Engineer: The target is a histidine-containing phosphotransfer protein from Salix: MASTPLRQQLSIMRQSLFDEGIQDHEQVSYLETLENEDDPDFIENVFTLFLRDSTRYIDSIEKAFETSPVDYPIMERMMYGLKGSSASIGASKINVETNTLRNFFHDGDMESKASLQKLNAEHANFKEKLVVYVGVILSL

The starting design is an 85-residue minibinder: MKEKLEKIIEKSLKNSPKEGRDEAIDRLVFYLKVIFKSDDEDKLEEVVYDIFDEFPDDEPKEKLFHKLYLYFAEEVEEPSKKKRR

Folding the sequences together gives this model.
């Protein structure tokens, strides 16, 4: 009925995420090969899980950073989780910023607060776009 | 489902030398959470780490692949196995 305009919208949104460097085209294409008739909601489920988990990881990093002394083991564990999950869905900007935070964290990290703020900004930007994208998938 | 499981395990092992073991494990755990629709991340992570720890980094990856696949392929069939026989 209205699925052709919505499919065109998805295509435009998908391409814009690649063009802006927010998602990696190769990795997203790989994810799309995993979706089939037995699991037709795979992409929706992957993106929805990432939205939940990335928020949890970032919240935990912030809390660990505010602990006195800083809970370095928890920060490192959560940063590995965020790096792995962002790589899994091709969230390139988040993946890069997570590595930047890891570098400042290890180097005595006067700049780690600014790095975390940038990570939060990249996450908020991606989350806003991905929520809309998933919403269009659900409308099909 | 078993085909998807094979693909994600193969991808994780292929990526492990480049990105590091812990990152490869966390990537795999992410996909497993999706496949099994599980909220018990800690349990999945523990299992995957335990299996990876059985195999030193210098061993051929075929044994690690087989152990991971066998374990999680069994979990896909778990409800039907327990209740039928």
């Amino acid at each position: 009925m209205a699925s052709t305009p919505l499919r065109q919208q998805l295509s435009i949104m998908r391409q814009s995420l690649f063009d802006e460097g927010i998602q990696d085209h190769e990795q997203v294409s790989y994810l799309e090969t995993l979706e089939n008739e037995d699991d037709p909601d795979f992409i929706e489920n992957v993106f929805t899980l990432f939205l939940r988990d990335s928020t949890r990881y970032i919240d935990s990093i912030e809390k660990a950073f505010e602990t006195s002394p800083v809970d370095y083991p928890i920060m490192e564990r959560m940063m590995y989780g965020l790096k792995g999950s962002s790589a899994s869905i091709g969230a390139s900007k988040i993946n890069v910023e997570t590595n930047t935070l890891r570098n400042f964290f290890h180097d005595g990290d006067m700049e780690s607060k600014a790095s975390l703020q940038k990570l939060n900004a990249e996450h908020a930007n991606f989350k806003e776009k991905l929520v809309v994208y998933v919403g269009v998938i659900l409308s099909l | 489902m078993k085909e998807k499981l094979e693909k994600i395990i193969e991808k994780s092992l292929k990526n492990s030398p480049k990105e590091g073991r812990d990152e490869a494990i966390d990537r795999l755990v992410f996909y497993l959470k999706v496949i099994f629709k599980s909220d018990d991340e800690d349990k999945l992570e523990e299992v995957v780490y335990d299996i990876f720890d059985e195999f030193p980094d210098d061993e051929p990856k075929e044994k690690l692949f087989h152990k991971l696949y066998l374990y999680f392929a069994e979990e896909v069939e778990e409800p039907s196995k327990k209740k039928r026989r």

Where do they meet?

Analyst: On a mostly helical surface. The target offers hydrophobic residues such as L34, F42, V46, L49 and F50, a run of small residues from G81 to S88, and charges including D39, R52, D53, R77 and K83. The binder lays helix 2 across the site, flanked by helices 1 and 3. All structures and binding changes here come from a prediction model's assessment of each interface, and none is measured.

Engineer: What does F30M do, in the binder's helix 2?

Analyst: It underperforms the starting design in silico by a wide margin. The F30 ring nestles among the target's V46, L49, F50, S85, S88 and I89. With methionine, the binder cannot be placed reliably, so any structural explanation is uncertain. F30 stays.

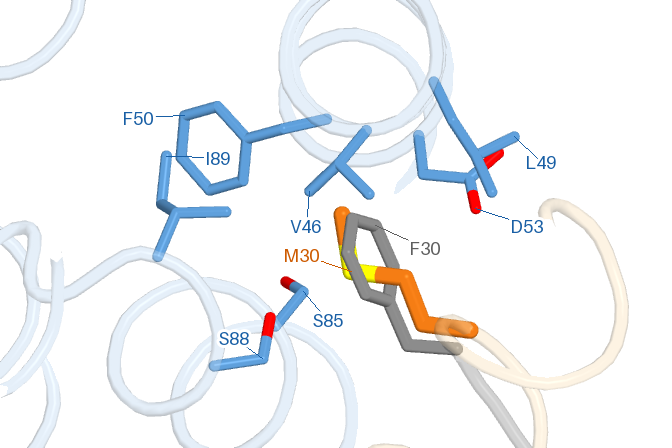
F30M near target V46, L49, F50 and S88, with the old side chain gray, the new one orange and target residues blue. Only one of the repeated predictions is pictured each time, with dashes for its possible hydrogen bonds; the text goes by what most predictions agree on, which may be fewer bonds.

Engineer: And D22M, in the same helix?

Analyst: This mutant outperforms the start in silico and becomes the parent sequence, the one to beat. Aspartate only grazes the target's Y80, whereas methionine rests against it, and a nonpolar chain probably suits that ring better. The binder's E41 also switches its salt bridge from target R56 to R52.

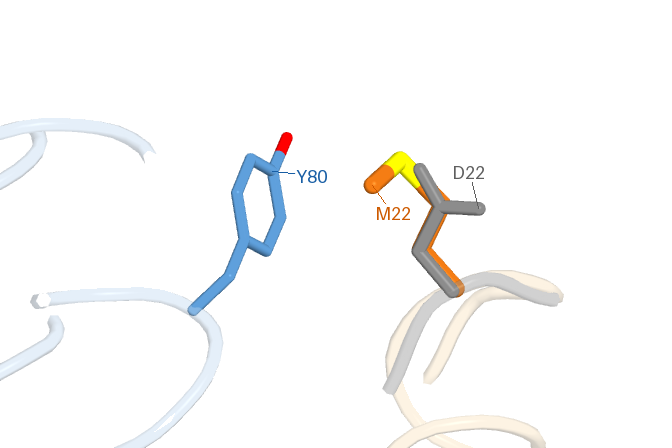
D22M beside target Y80.

Engineer: How does F30V compare?

Analyst: It ties with the parent sequence in silico and is not kept. Of the ring's target partners, valine retains only S88, and binder M22 leaves Y80. Meanwhile binder E23 gains contact with target A87 and a hydrogen bond to N95. That may compensate, but it shows no more than that the ring can be replaced in this mutant.

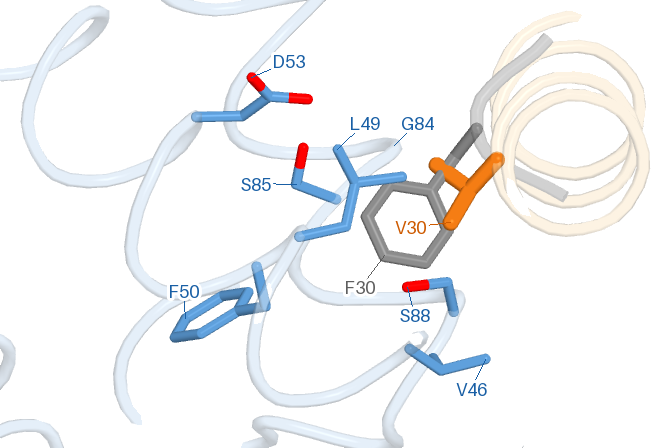
F30V with target V46, L49, F50 and S88.

Engineer: What about F30Q?

Analyst: Glutamine underperforms heavily in silico, so F30 remains. It touches target S85 and S88 but none of the ring's hydrophobic partners, and binder K4 and K7 lose contacts around target Y30 and L34. Long, flexible side chains may fit this spot poorly, though the contacts don't fully explain why valine fares so much better.

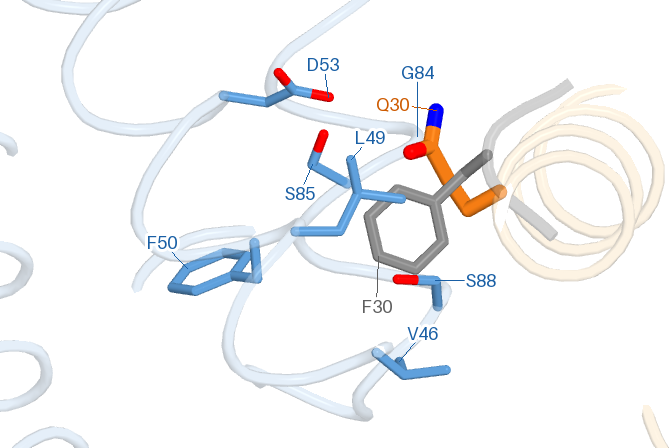
F30Q with target V46, L49, S85 and S88.

Engineer: What happens with E41K, in helix 3?

Analyst: The charge reversal underperforms in silico and is dropped. Glutamate pairs with target R52, despite the nearby D53, while lysine merely brushes R56 and Y57. The binder's E23 and E45 lose their salt bridges too, and M22 leaves Y80. The local arginines probably favor an acid.

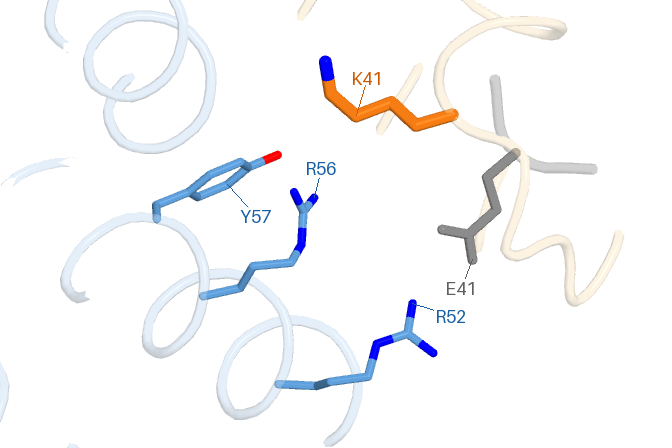
E41K near target R52, R56 and Y57.

Engineer: And E19S, in helix 1?

Analyst: In silico it is level with the parent sequence, which keeps E19. Neither side chain makes a lasting contact with the target at this stage.

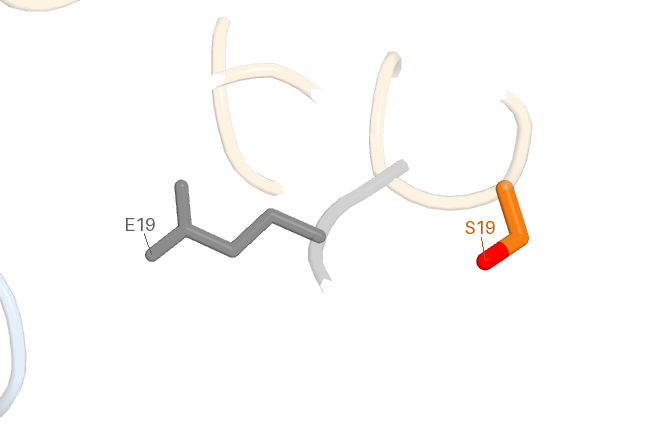
E19S, with the old binder laid onto the new pose and no target residue close enough to draw.

Engineer: Back in helix 2, how does D26N fare?

Analyst: It outperforms the parent sequence in silico and replaces it. Aspartate forms a salt bridge with target R77 and lies against G81. Asparagine gives up the bridge, keeps G81 and adds Y80. A neutral amide may be easier to bury against a glycine and a ring than a charge is, so a salt bridge isn't always worth keeping.

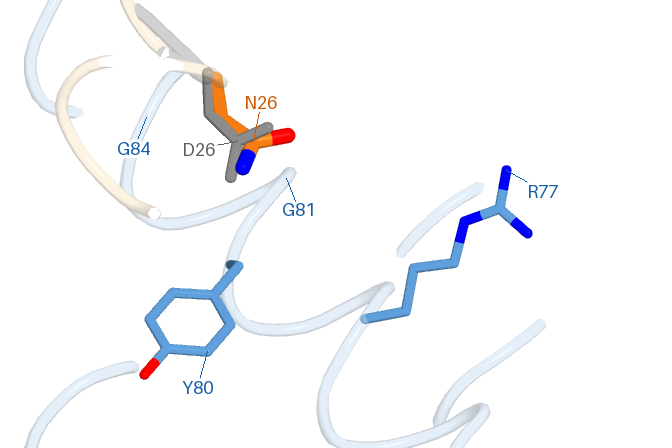
D26N with target R77, Y80 and G81.

Engineer: What about I8L, R27M and E46K together?

Analyst: The triple mutant outperforms in silico, and all three substitutions enter the parent sequence. In helix 1, L8 settles against target L34, which isoleucine only skims. In helix 2, M27 keeps arginine's contact with target A87, adds G84 and makes a backbone hydrogen bond to S88. Position 46, in helix 3, stays off the interface. Binder K11 also gains a hydrogen bond to target Q27, and E19 a salt bridge to K83. Closer nonpolar packing is a plausible cause, but no single substitution can take the credit.

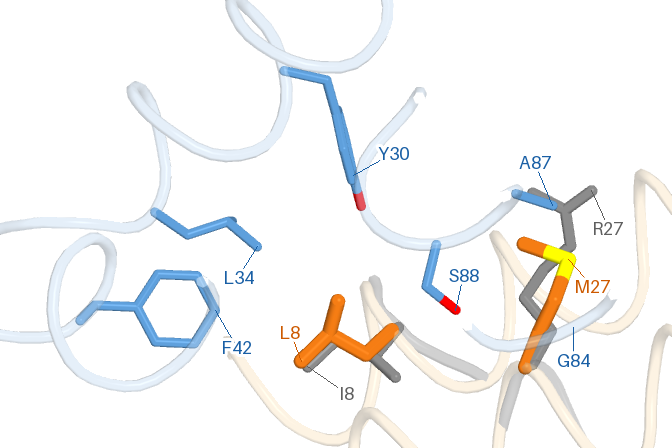
R27M and I8L with target L34, G84, A87 and S88.

Engineer: Does I35L, in helix 2, change anything?

Analyst: It makes no real difference in silico, so I35 stays. Isoleucine has no stable target contact and leucine just reaches F42, while binder V34 loses target N45.

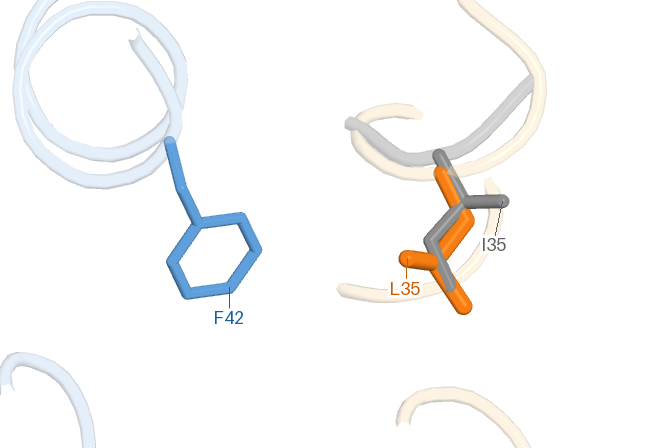
I35L near target F42.

Engineer: And K37M, in the following loop?

Analyst: The mutant matches the parent sequence in silico and is set aside. Either side chain only grazes target N45, so the charge seems to matter little.

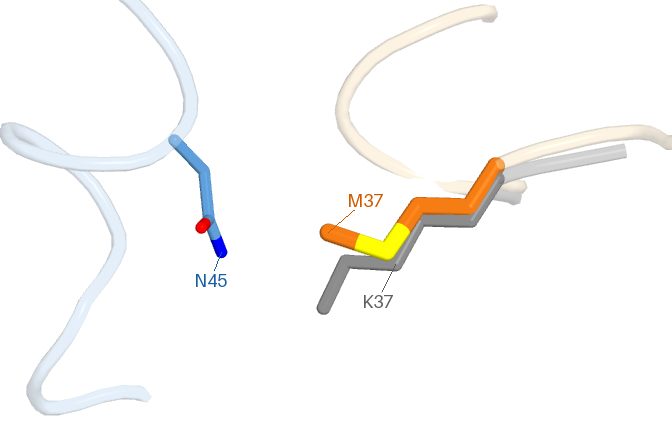
K37M near target N45.

Engineer: What does K4Q do, in helix 1?

Analyst: The result is a draw in silico, and K4 is retained. Lysine forms a salt bridge with target D39, hydrogen bonds to the L34 backbone and leans on L34 and F42. Glutamine loses that hydrophobic packing but hydrogen bonds to both D39 and the backbone. A neutral donor appears sufficient, even though the binder's E19 bridge also goes.

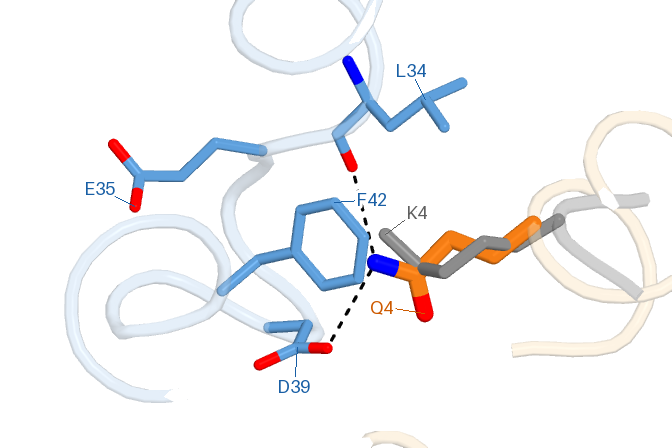
K4Q with target L34, D39 and F42.

Engineer: How about L32T, in helix 2?

Analyst: It underperforms sharply in silico and is discarded. Neither residue has a steady target contact, yet binder E19 loses its bridge to K83, M27 its hydrogen bond to S88, and V34 its contact with N45. Leucine may support the binder's own fold, which a smaller, polar, beta-branched residue could disturb.

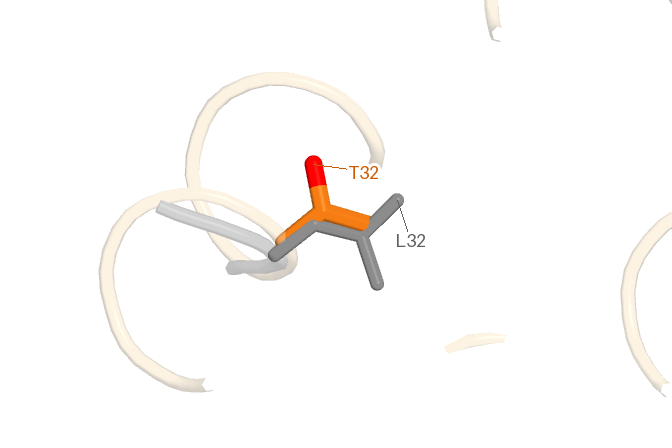
L32T, with no target residue close enough to draw.

Engineer: And its neighbor, Y31N?

Analyst: Asparagine underperforms the parent sequence in silico, so Y31 stays. Tyrosine lies against target L31 and S88, hydrogen bonding to Q27 and the S88 backbone. Asparagine manages only a hydrogen bond to S88, and the binder's K11 and M27 lose their hydrogen bonds. The site seems to reward a long ring with a polar tip.

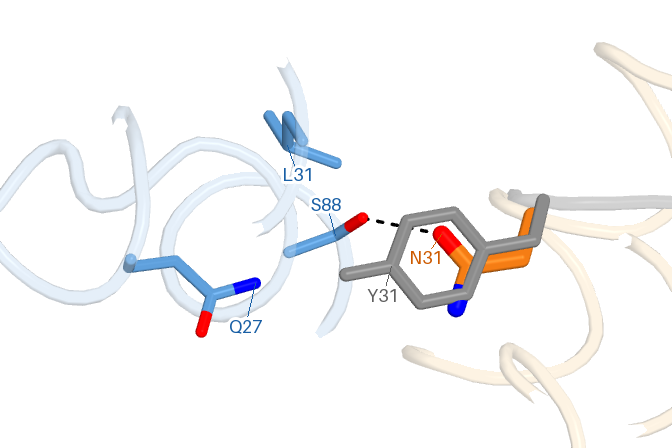
Y31N with target Q27, L31 and S88.

Engineer: What about K7R, in helix 1?

Analyst: It performs on a par with the parent sequence in silico and isn't adopted. Arginine preserves the backbone hydrogen bond with target Y30 and the contact with L34. It adds a hydrogen bond to T33, with no evident benefit.

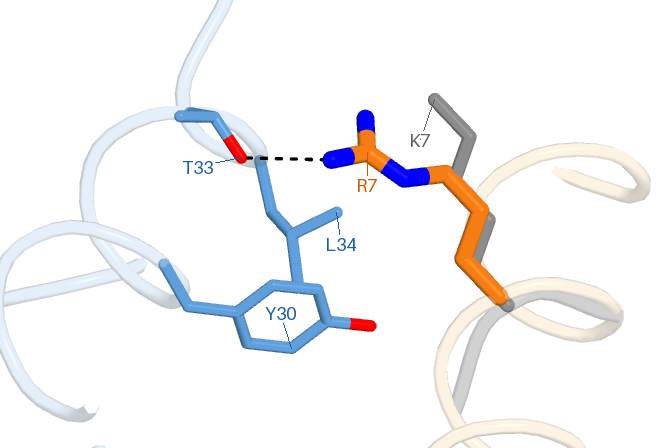
K7R with target Y30, T33 and L34.

Engineer: And K7M?

Analyst: Another tie in silico, leaving K7 in place. Methionine keeps the same Y30 and L34 contacts. All three side chains offer a long nonpolar stretch, which probably matters more here than charge.

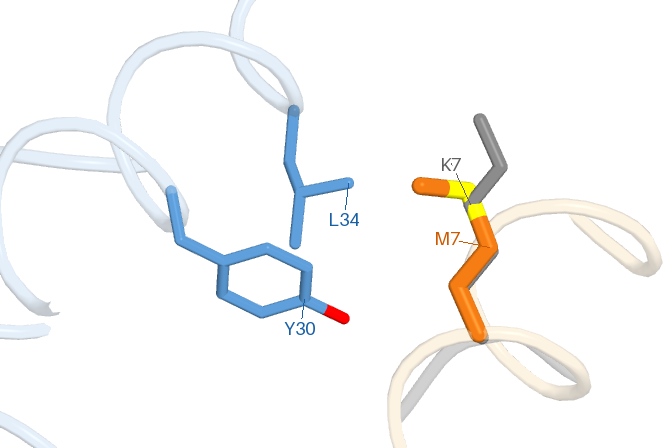
K7M with target Y30 and L34.

Engineer: How do K4E, L8M and K11N fare together in that helix?

Analyst: The combination underperforms in silico, and none is carried forward. E4 loses lysine's interactions and puts a negative charge near target D39. M8 touches F42 as well as L34, and N11 keeps the contacts with Q27 and Y30. Binder V34 also slips from target N45 and L49. Repulsion at E4 is a reasonable suspect, but this mutant doesn't isolate it.

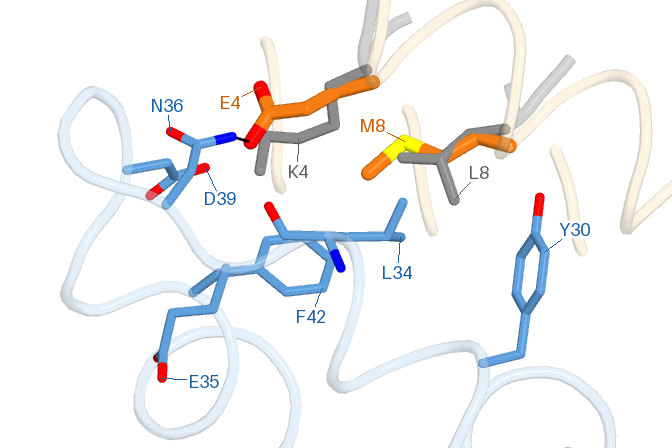
K4E and L8M with target L34, D39 and F42.

Engineer: What does F36M do, in helix 2?

Analyst: Performance in silico is essentially unchanged, and F36 stays. Neither residue engages the target consistently.

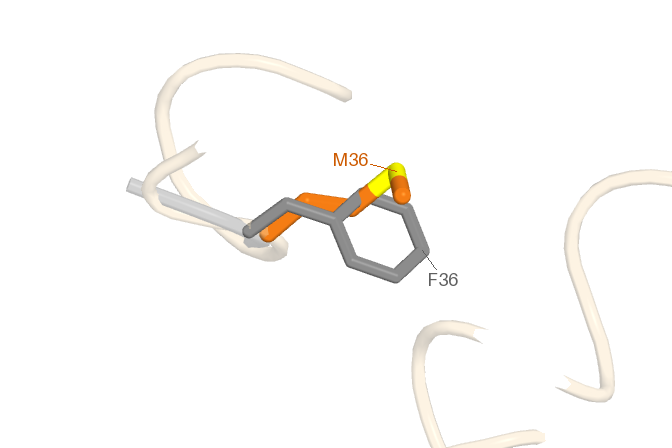
F36M, with no target residue close enough to draw.

Engineer: And L8Q, in helix 1?

Analyst: It underperforms severely in silico and is rejected. Glutamine leaves target L34 for Y30. Binder K4 loses its bridge to D39 and its contact with F42, and K7 loses its backbone hydrogen bond. A hydrophobic residue at position 8 probably helps seat this helix.

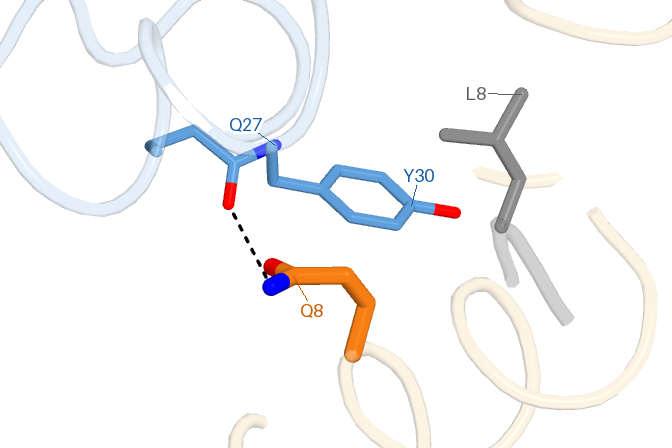
L8Q near target Q27 and Y30, with the old binder laid onto the new pose.

Engineer: Which design comes out best overall?

Analyst: The one carrying I8L, D22M, D26N, R27M and E46K. It far outperforms the start in silico, with a confidently predicted interface: MKEKLEKLIEKSLKNSPKEGRMEAINMLVFYLKVIFKSDDEDKLEKVVYDIFDEFPDDEPKEKLFHKLYLYFAEEVEEPSKKKRR

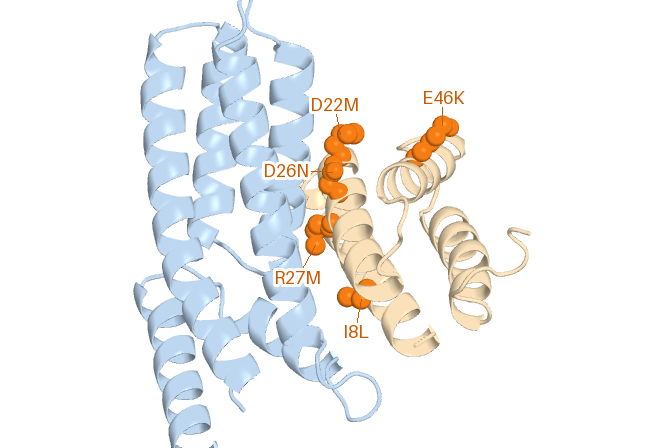
The final complex, with the target pale blue, the binder pale orange and side chains that differ from the start as orange spheres.

Engineer: So what does this target want from a binder?

Analyst: The predictions favor a largely nonpolar helix 2. Binder F30 and V34 cover the patch around target V46 and L49, with valine tolerated at 30, and Y31 reaches both Q27 and S88. Along target Y80 to S88, uncharged M22 and N26 are preferred to aspartates, and M27 fits, though its own contribution is unproven.

Helix 1 does best with a hydrophobic residue at 8 against target L34, a hydrogen bond donor at 4 facing D39, and any of the long side chains tried at 7. Around the edge, binder E41 pairs with target R52, and the model also shows E19 and E23 meeting K83, K33 meeting D53, and E45 meeting R77.

The predictions argue against methionine or glutamine at 30, glutamine at 8, asparagine at 31, lysine at 41 and possibly an acid at 4. They also favor keeping L32, which seems to matter without touching the target.